The target is an ArsR/SmtB family transcription factor from Maritalea.

Target sequence: MTYETVYNANDKMWAALGDPTRRAIFEIVSDRHRGVQEIADVLPVTRPAVSQHLKLLDEAGLVQAHKVGRQRIYSANPKALKDLRDWLDQYWTDAMHNFAQAADKDEEKQND

Starting minibinder sequence: SIENLSPAQRRMREKLVEAGEILMLLIEALLKEVGKEEAMEKYKAAKARAIASKGNLPEARAILKEMLRILDEAEQ

Backbone model:
Amino acid sequence: MTYETVYNANDKMWAALGDPTRRAIFEIVSDRHRGVQEIADVLPVTRPAVSQHLKLLDEAGLVQAHKVGRQRIYSANPKALKDLRDWLDQYWTDAMHNFAQAADKDEEKQND
Amino acid sequence: SIENLSPAQRRMREKLVEAGEILMLLIEALLKEVGKEEAMEKYKAAKARAIASKGNLPEARAILKEMLRILDEAEQ
């Protein structure tokens, strides 16, 4: 998590997908390759905001931009997604266990 | 049950819900990469059940495990 810097690669990718609007943009890009205007046409988000969300996803390594003529076309990065999937699976399993233990202790009236 | 959670427990529950949503998003994107229609159909049925679980974490976890199994089988 914090061994190299404030964030490791998985923390950056999770943070980038923490915004529901940014997740919706990622879904569209992962379904098909699209430019900024095409995404803005289907979401209640302005074109500049879509561009900024895509920049954040790109900086996190979740998407890649390619020039096709004068347009930037975005696509998902499968290798990064596999790494984050494996990390989240482990995180979720561990966190669920810790959450259940904390809830049980509170109900057990740990108040001596 | 959620009405009995401490503020810290509520924040952790919110993180677990978010992590689960992101995990489903990643599984779906990877299934699109694999390109097996049957696996995607199974995943979408499981996703509908996860949404219907209304944040019941044990139920959502079981469904997420099913989704991961669908992906693993599709990648073989």

All structures and binding effects described here come from computed predictions rather than measurements.

## Step 1: positions 25 and 28

The binder takes Leu25→Val and Glu28→Arg in helix 1. Leu25 rests against the target's Arg23, Phe26 and Glu27, while Glu28 lies near the like-charged Glu27.

With these substitutions, the binder is expected to bind much more tightly, and it becomes the working design. Val25 keeps the Phe26 and Glu27 contacts, and Arg28 forms a salt bridge with target Asp31. Trading repulsion for attraction probably helps, though the substitutions are not tested separately.

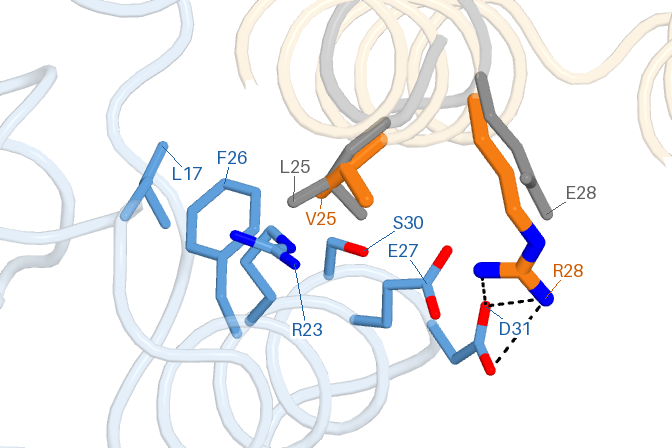
Leu25→Val and Glu28→Arg, with old side chains gray, new ones orange, and target residues including Phe26, Glu27 and Asp31 blue. These views use one predicted model apiece and draw its polar contacts as dashes; a bond that most other predictions lack is treated as absent in the text.

## Step 2: positions 21, 28 and 64

Next come Glu21→Met, Arg28→Lys and Leu64→Gly. Glu21 and Arg28 form salt bridges with the target's Arg23 and Asp31, and Leu64, in helix 3, touches its Trp92.

Together they hurt predicted binding badly and are dropped. No reliable complex emerges. Lysine keeps the positive charge, so likelier causes are the missing acid at 21 and the glycine, which removes packing and tends to destabilize helices.

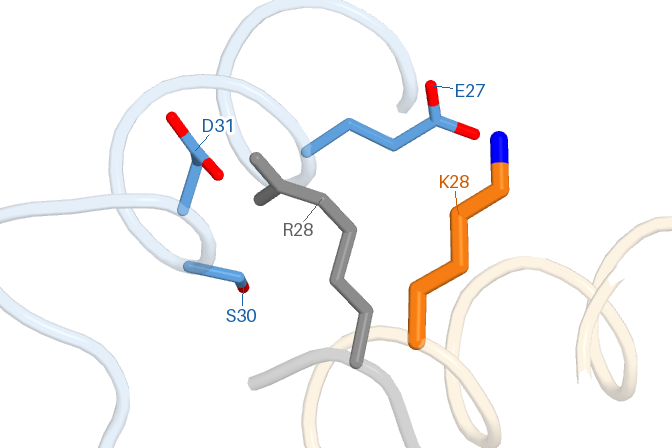
Arg28→Lys beside target Glu27, Ser30 and Asp31.

## Step 3: positions 7, 25 and 61

This step combines Pro7→Tyr, Val25→Arg and Arg61→Asn. Pro7 has no consistent partner, Val25 meets target Phe26 and Glu27, and Arg61 lies against target Trp92 and Met96.

Predicted affinity worsens sharply, so the working design stays. The binder cannot be placed with confidence. Arginine may be too bulky at 25, and asparagine too short to cover Trp92.

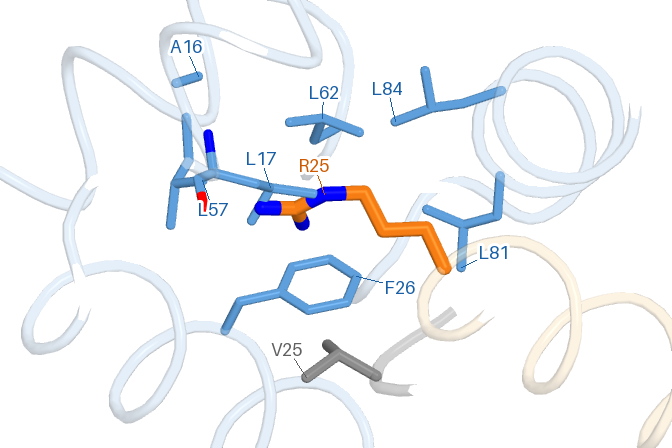
Val25→Arg overlaid on the earlier pose, near target Leu17, Phe26 and Leu81.

## Step 4: positions 16 and 60

The substitutions are Leu16→Met and Ala60→Leu. Leu16 contacts the target's Trp92 and Ala95, with a backbone hydrogen bond to Trp92, which Ala60 only grazes.

Following these changes, the binder is predicted to bind more strongly, and both are kept. It shifts so that Met16 meets target Asn98, Phe99 and Ala102, while Leu60 also reaches Phe99. Fuller nonpolar coverage of that ring is a plausible reason.

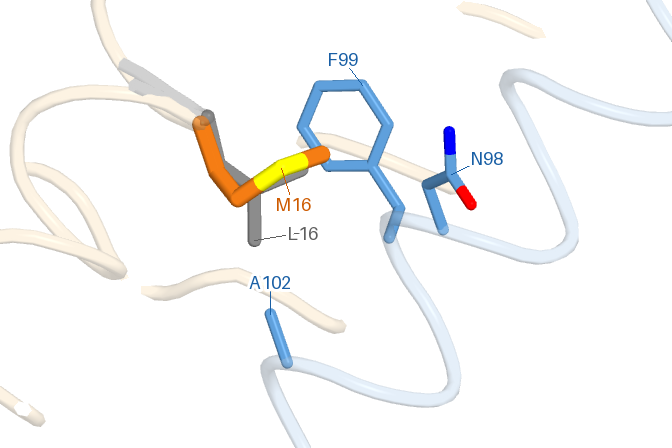
Leu16→Met by target Asn98, Phe99 and Ala102, with the old binder overlaid on the new pose.

## Step 5: positions 33 and 38

Here the binder takes Glu33→Met and Glu38→Asp. Glu33 touches target Leu81, and Glu38, in helix 2, has no regular target contact.

The pair is roughly neutral for predicted affinity and is not adopted. Met33 touches the same leucine and Asp38 stays uninvolved, suggesting that neither changes much in this pose.

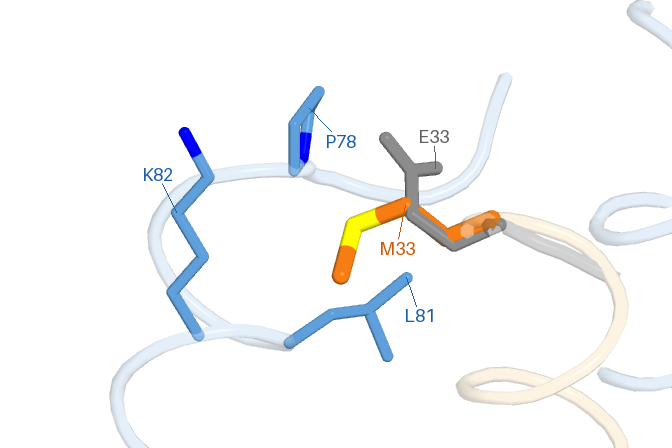
Glu33→Met near target Pro78, Leu81 and Lys82.

## Step 6: positions 57, 60 and 68

Helix 3 receives Leu57→Glu, Leu60→Phe and Leu68→Glu. Leu57 covers the target's Phe99, Ala102 and Ala103, Leu60 shares Phe99, and Leu68 meets Trp92.

With these, the binder is expected to bind far less tightly, and they are discarded. No dependable pose is found. Putting carboxylates against nonpolar surface is probably costly, because they must shed water without gaining a partner.

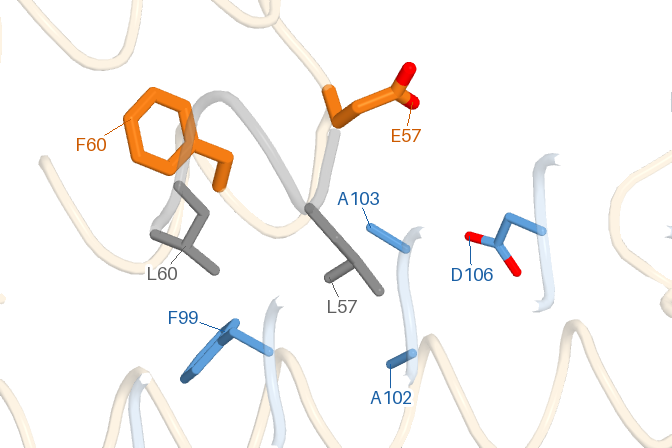
Leu57→Glu and Leu60→Phe overlaid on the earlier pose, near target Phe99, Ala102 and Ala103.

## Step 7: positions 5 and 23

This step pairs Leu5→Glu with Leu23→Glu. Leu5, in the N-terminal loop, brushes target Asp106, while Leu23 sits among the target's Trp14, Trp87 and Trp92.

Predicted binding suffers greatly, and the working design stands. The binder moves, Glu5 finds no steady partner, and Glu23 only skims the aromatic patch. A charge among those rings is the likelier problem.

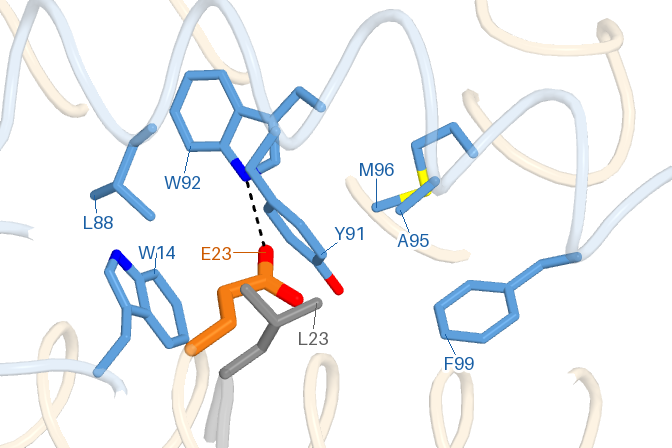
Leu23→Glu with target Trp14, Leu88, Tyr91 and Trp92.

## Step 8: positions 21 and 29

The substitutions are Glu21→Gln and Ala29→Gly. Glu21 pairs with target Arg23, and Ala29 rests on target Phe26.

Modelled affinity falls steeply, so neither is kept. In a shifted pose, Gln21 has no consistent contact and Gly29 hardly reaches Phe26. Losing the charge, the methyl group or both could account for this.

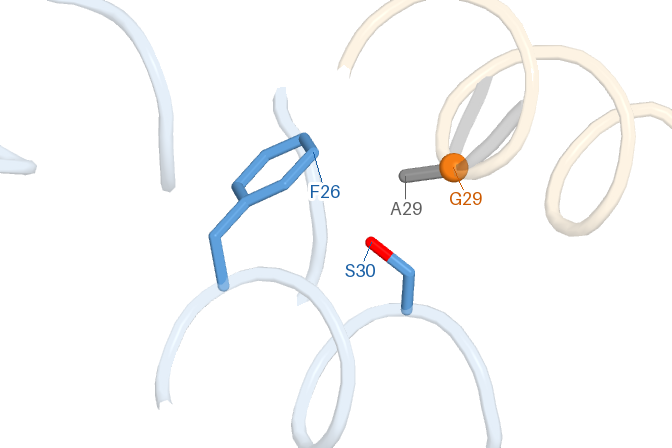
Ala29→Gly by target Phe26 and Ser30, with the old binder overlaid on the new pose.

## Step 9: positions 25, 29 and 47

Next are Val25→Ala, Ala29→Gly and Lys47→Met. Val25 touches the target's Arg23 and Glu27, Ala29 touches Phe26, and Lys47, in helix 2, grazes Glu27.

Following these, the binder is predicted to bind much more weakly, and all are dropped. The pose changes, with Met47 reaching target Trp92, but Ala25 keeps only Glu27, Gly29 scarcely meets Phe26, and binder Glu21 loses its salt bridge. Smaller side chains probably loosen this stretch of helix 1.

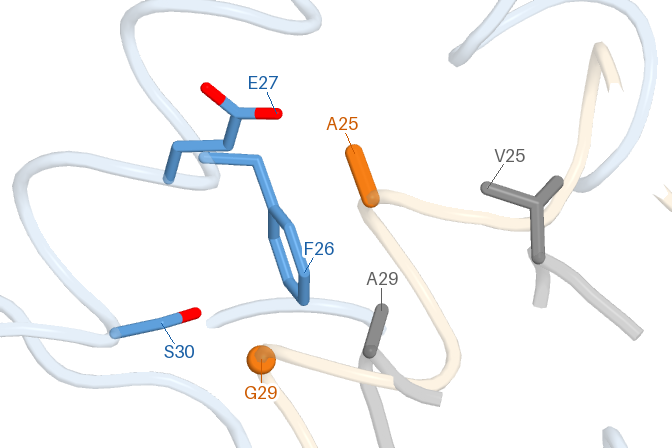
Val25→Ala and Ala29→Gly by target Phe26, Glu27 and Ser30, with the old binder overlaid on the new pose.

## Step 10: positions 19 and 57

The binder takes Ala19→Met and Leu57→Tyr. Ala19 sits against target Trp14, and Leu57 against target Phe99, Ala102 and Ala103.

These substitutions greatly reduce predicted affinity and are not retained. There is no trustworthy pose to inspect, but either larger side chain could crowd a close fit.

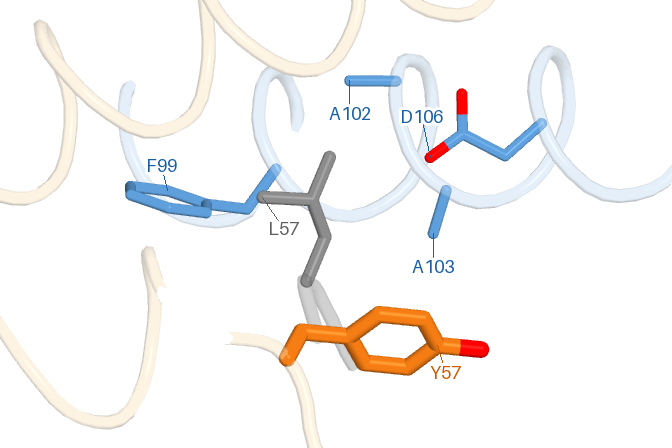
Leu57→Tyr overlaid on the earlier pose, near target Phe99, Ala102 and Ala103.

## Step 11: positions 22, 60 and 75

This step combines Ile22→Val, Leu60→Gln and Glu75→Asp. Ile22 contacts the target's Trp14 and Leu17, Leu60 contacts Phe99, and Glu75 lies along Arg85 in a salt bridge.

With these, the binder is expected to bind much less tightly, so the working design stays. The pose shifts. Val22 keeps its partners and Asp75 keeps the bridge but not the packing, while Gln60 loses Phe99. Reduced nonpolar contact is the likely cost.

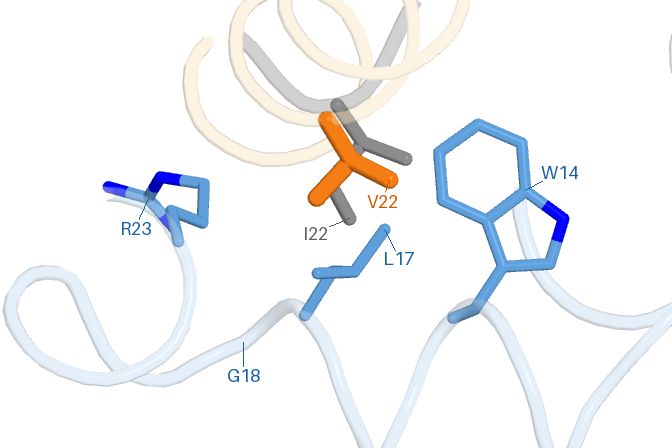
Ile22→Val near target Trp14, Leu17 and Arg23.

## Step 12: positions 16 and 75

The substitutions are Met16→Ser and Glu75→Lys. Met16 spans the target's Asn98, Phe99 and Ala102, and Glu75 pairs with its Arg85.

The combination badly hurts predicted binding and is set aside. Ser16 retains only Phe99, and Lys75 puts a positive charge beside Arg85. Both lost packing and repulsion probably contribute.

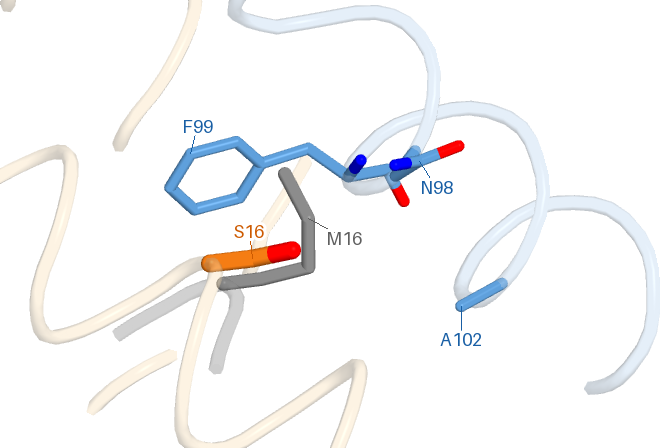
Met16→Ser by target Asn98, Phe99 and Ala102.

## Step 13: positions 8, 26 and 33

Helix 1 receives Ala8→Arg, Leu26→Val and Glu33→Met. Ala8 has no regular partner, Leu26 touches the target's Met13, Leu17 and Leu84, and Glu33 touches its Leu81.

Predicted affinity improves, and this becomes the working design. The binder resettles with Val26 on target Leu81, Leu84 and Arg85 and Met33 on target Ala76 and Pro78, while Arg8 stays free. Since Met33 made little difference in step 5, the smaller valine may permit the new fit, though it is not tested alone.

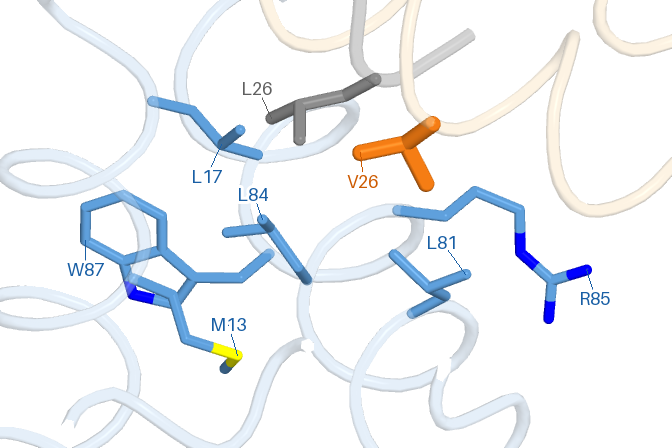
Leu26→Val with target Leu17, Leu81, Leu84 and Arg85.

## Step 14: positions 9 and 19

Next come Gln9→Ile and Ala19→Leu. Gln9 lies against the target's Phe99 and Ala102, and Ala19 against its Trp14 and Tyr91.

Following these, the binder is predicted to bind more weakly, and neither is kept. Both new residues retain the same partners, so the contacts offer little explanation. Binder Glu18 does lose target Trp14, which might reflect crowding by Leu19.

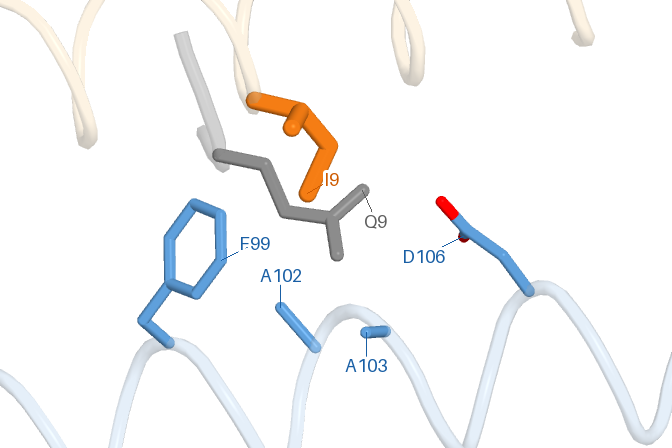
Gln9→Ile near target Phe99, Ala102 and Asp106.

## Step 15: positions 22, 33 and 68

The binder takes Ile22→Tyr, Met33→Phe and Leu68→Tyr. Ile22 contacts the target's Trp14, Leu17 and Leu88, Met33 contacts Ala76 and Pro78, and Leu68 contacts Arg85 and Asp89.

These substitutions sharply reduce predicted affinity and are dropped. Tyr22 keeps its partners and Phe33 meets target Ser30, Pro78 and Leu81, but Tyr68 makes only glancing contact. Binder Ala19 loses Trp14 and binder Glu21 loses its salt bridge, suggesting that the rings push neighbors out of place.

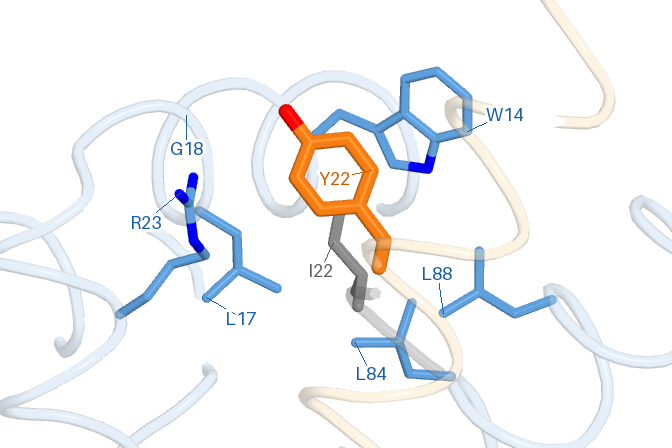
Ile22→Tyr among target Trp14, Leu17 and Leu88.

## Step 16: positions 26 and 64

This step pairs Val26→Pro with Leu64→Gly. Val26 rests on the target's Leu81, Leu84 and Arg85, and Leu64 on its Trp92.

With these, the binder is expected to bind far less tightly, and the working design stands. No reliable complex is obtained. Proline and glycine both disfavor helices, so the fold itself may suffer.

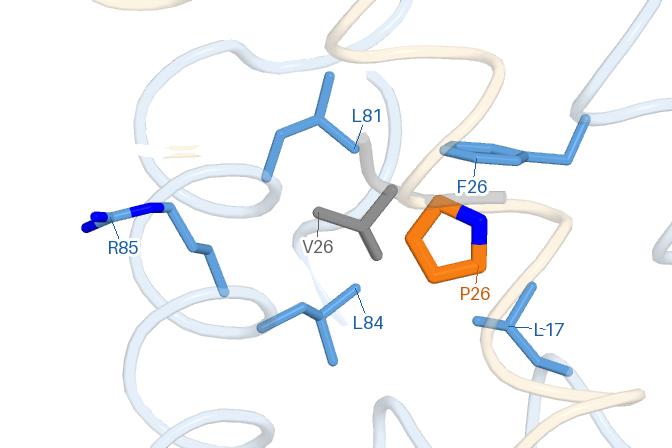
Val26→Pro near target Leu81, Leu84 and Arg85.

## Step 17: positions 23 and 28

The substitutions are Leu23→Gln and Arg28→Tyr. Leu23 now touches the target's Arg85 and Leu88, and Arg28 pairs with its Asp31.

They leave predicted binding about the same and are not adopted. Gln23 keeps Leu88 and hydrogen-bonds to target Trp92. Tyr28 lies against target Glu27, Ser30 and Asp31, hydrogen-bonding to the last. These new interactions may offset the ones lost.

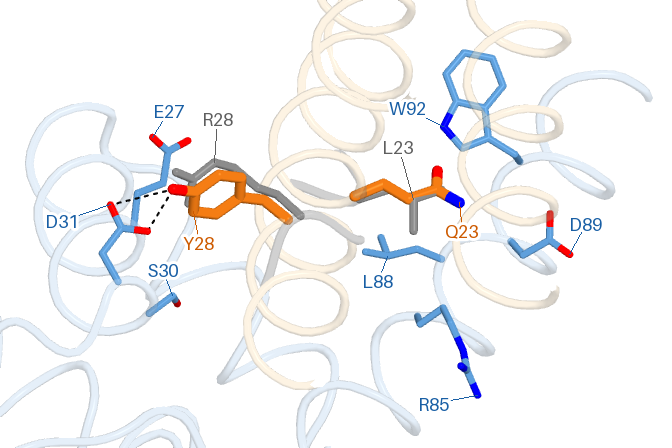
Leu23→Gln and Arg28→Tyr with target Glu27, Asp31, Leu88 and Trp92.

## Step 18: positions 20 and 38

Here the binder takes Gly20→Ala and Glu38→Asp. Gly20 just brushes target Trp92, and Glu38 has no steady partner.

Predicted affinity is roughly maintained, so the working design stays. Ala20 now rests on Trp92 and Asp38 remains uninvolved. The added methyl group appears to fit without adding much.

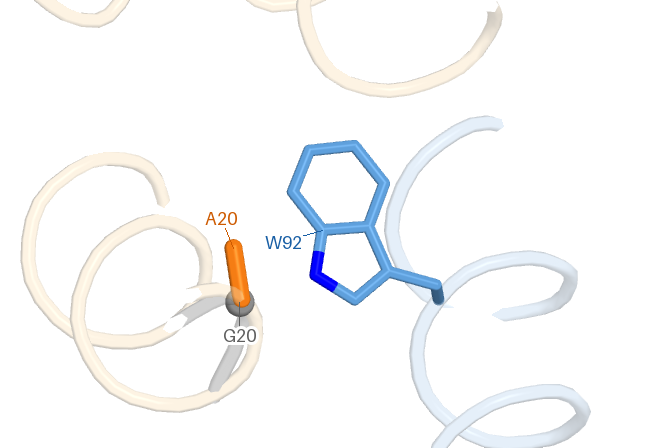
Gly20→Ala beside target Trp92.

## The resulting design

The best design comes from step 13 and carries Ala8→Arg, Leu16→Met, Leu25→Val, Leu26→Val, Glu28→Arg, Glu33→Met and Ala60→Leu. It is predicted to bind far better than the starting binder, with a confidently modelled interface.

Final sequence: SIENLSPRQRRMREKMVEAGEILMVVIRALLKMVGKEEAMEKYKAAKARAIASKGNLPELRAILKEMLRILDEAEQ

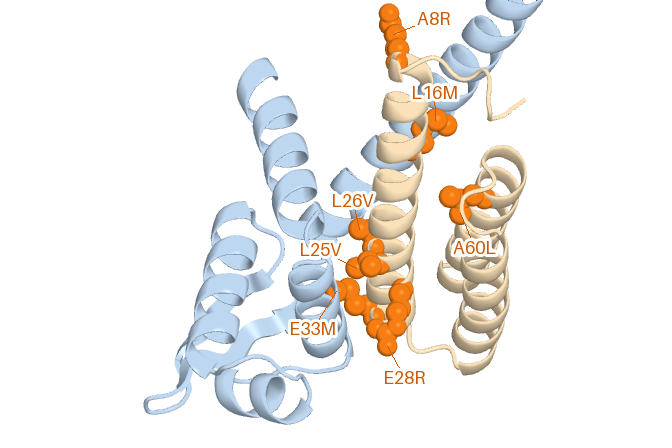
The final complex, with the target pale blue, the binder pale orange and side chains that differ from the start as orange spheres.

## What this target wants

The predictions favor a mostly nonpolar face on binder helices 1 and 3. Met16 and the leucines at 57, 60 and 64 gather around target Trp92, and Leu5, Gln9, Met12 and Leu57 cover target Phe99. Binder Ala19 and Ile22 meet target Trp14, Val25 and Ala29 meet target Phe26, and Val26 and Leu30 meet target Leu81 and Arg85. Modest size seems to suit these spots, with alanine at 19 and 29 and valine at 25 and 26.

Around that face, the predictions favor complementary charges: binder Glu21 for target Arg23, Glu75 for target Arg85, and Arg28 for target Asp31. Tyrosine at 28 and uncharged glutamine at 23 are tolerated together.

Because substitutions come in groups, individual blame is uncertain. The predictions nevertheless argue against acids at binder positions 23, 57 and 68, lysine at 75, larger side chains at 19, tyrosine at 22, 57 or 68, polar replacements at 16 or 60, and glycine or proline in place of helical residues that touch the target.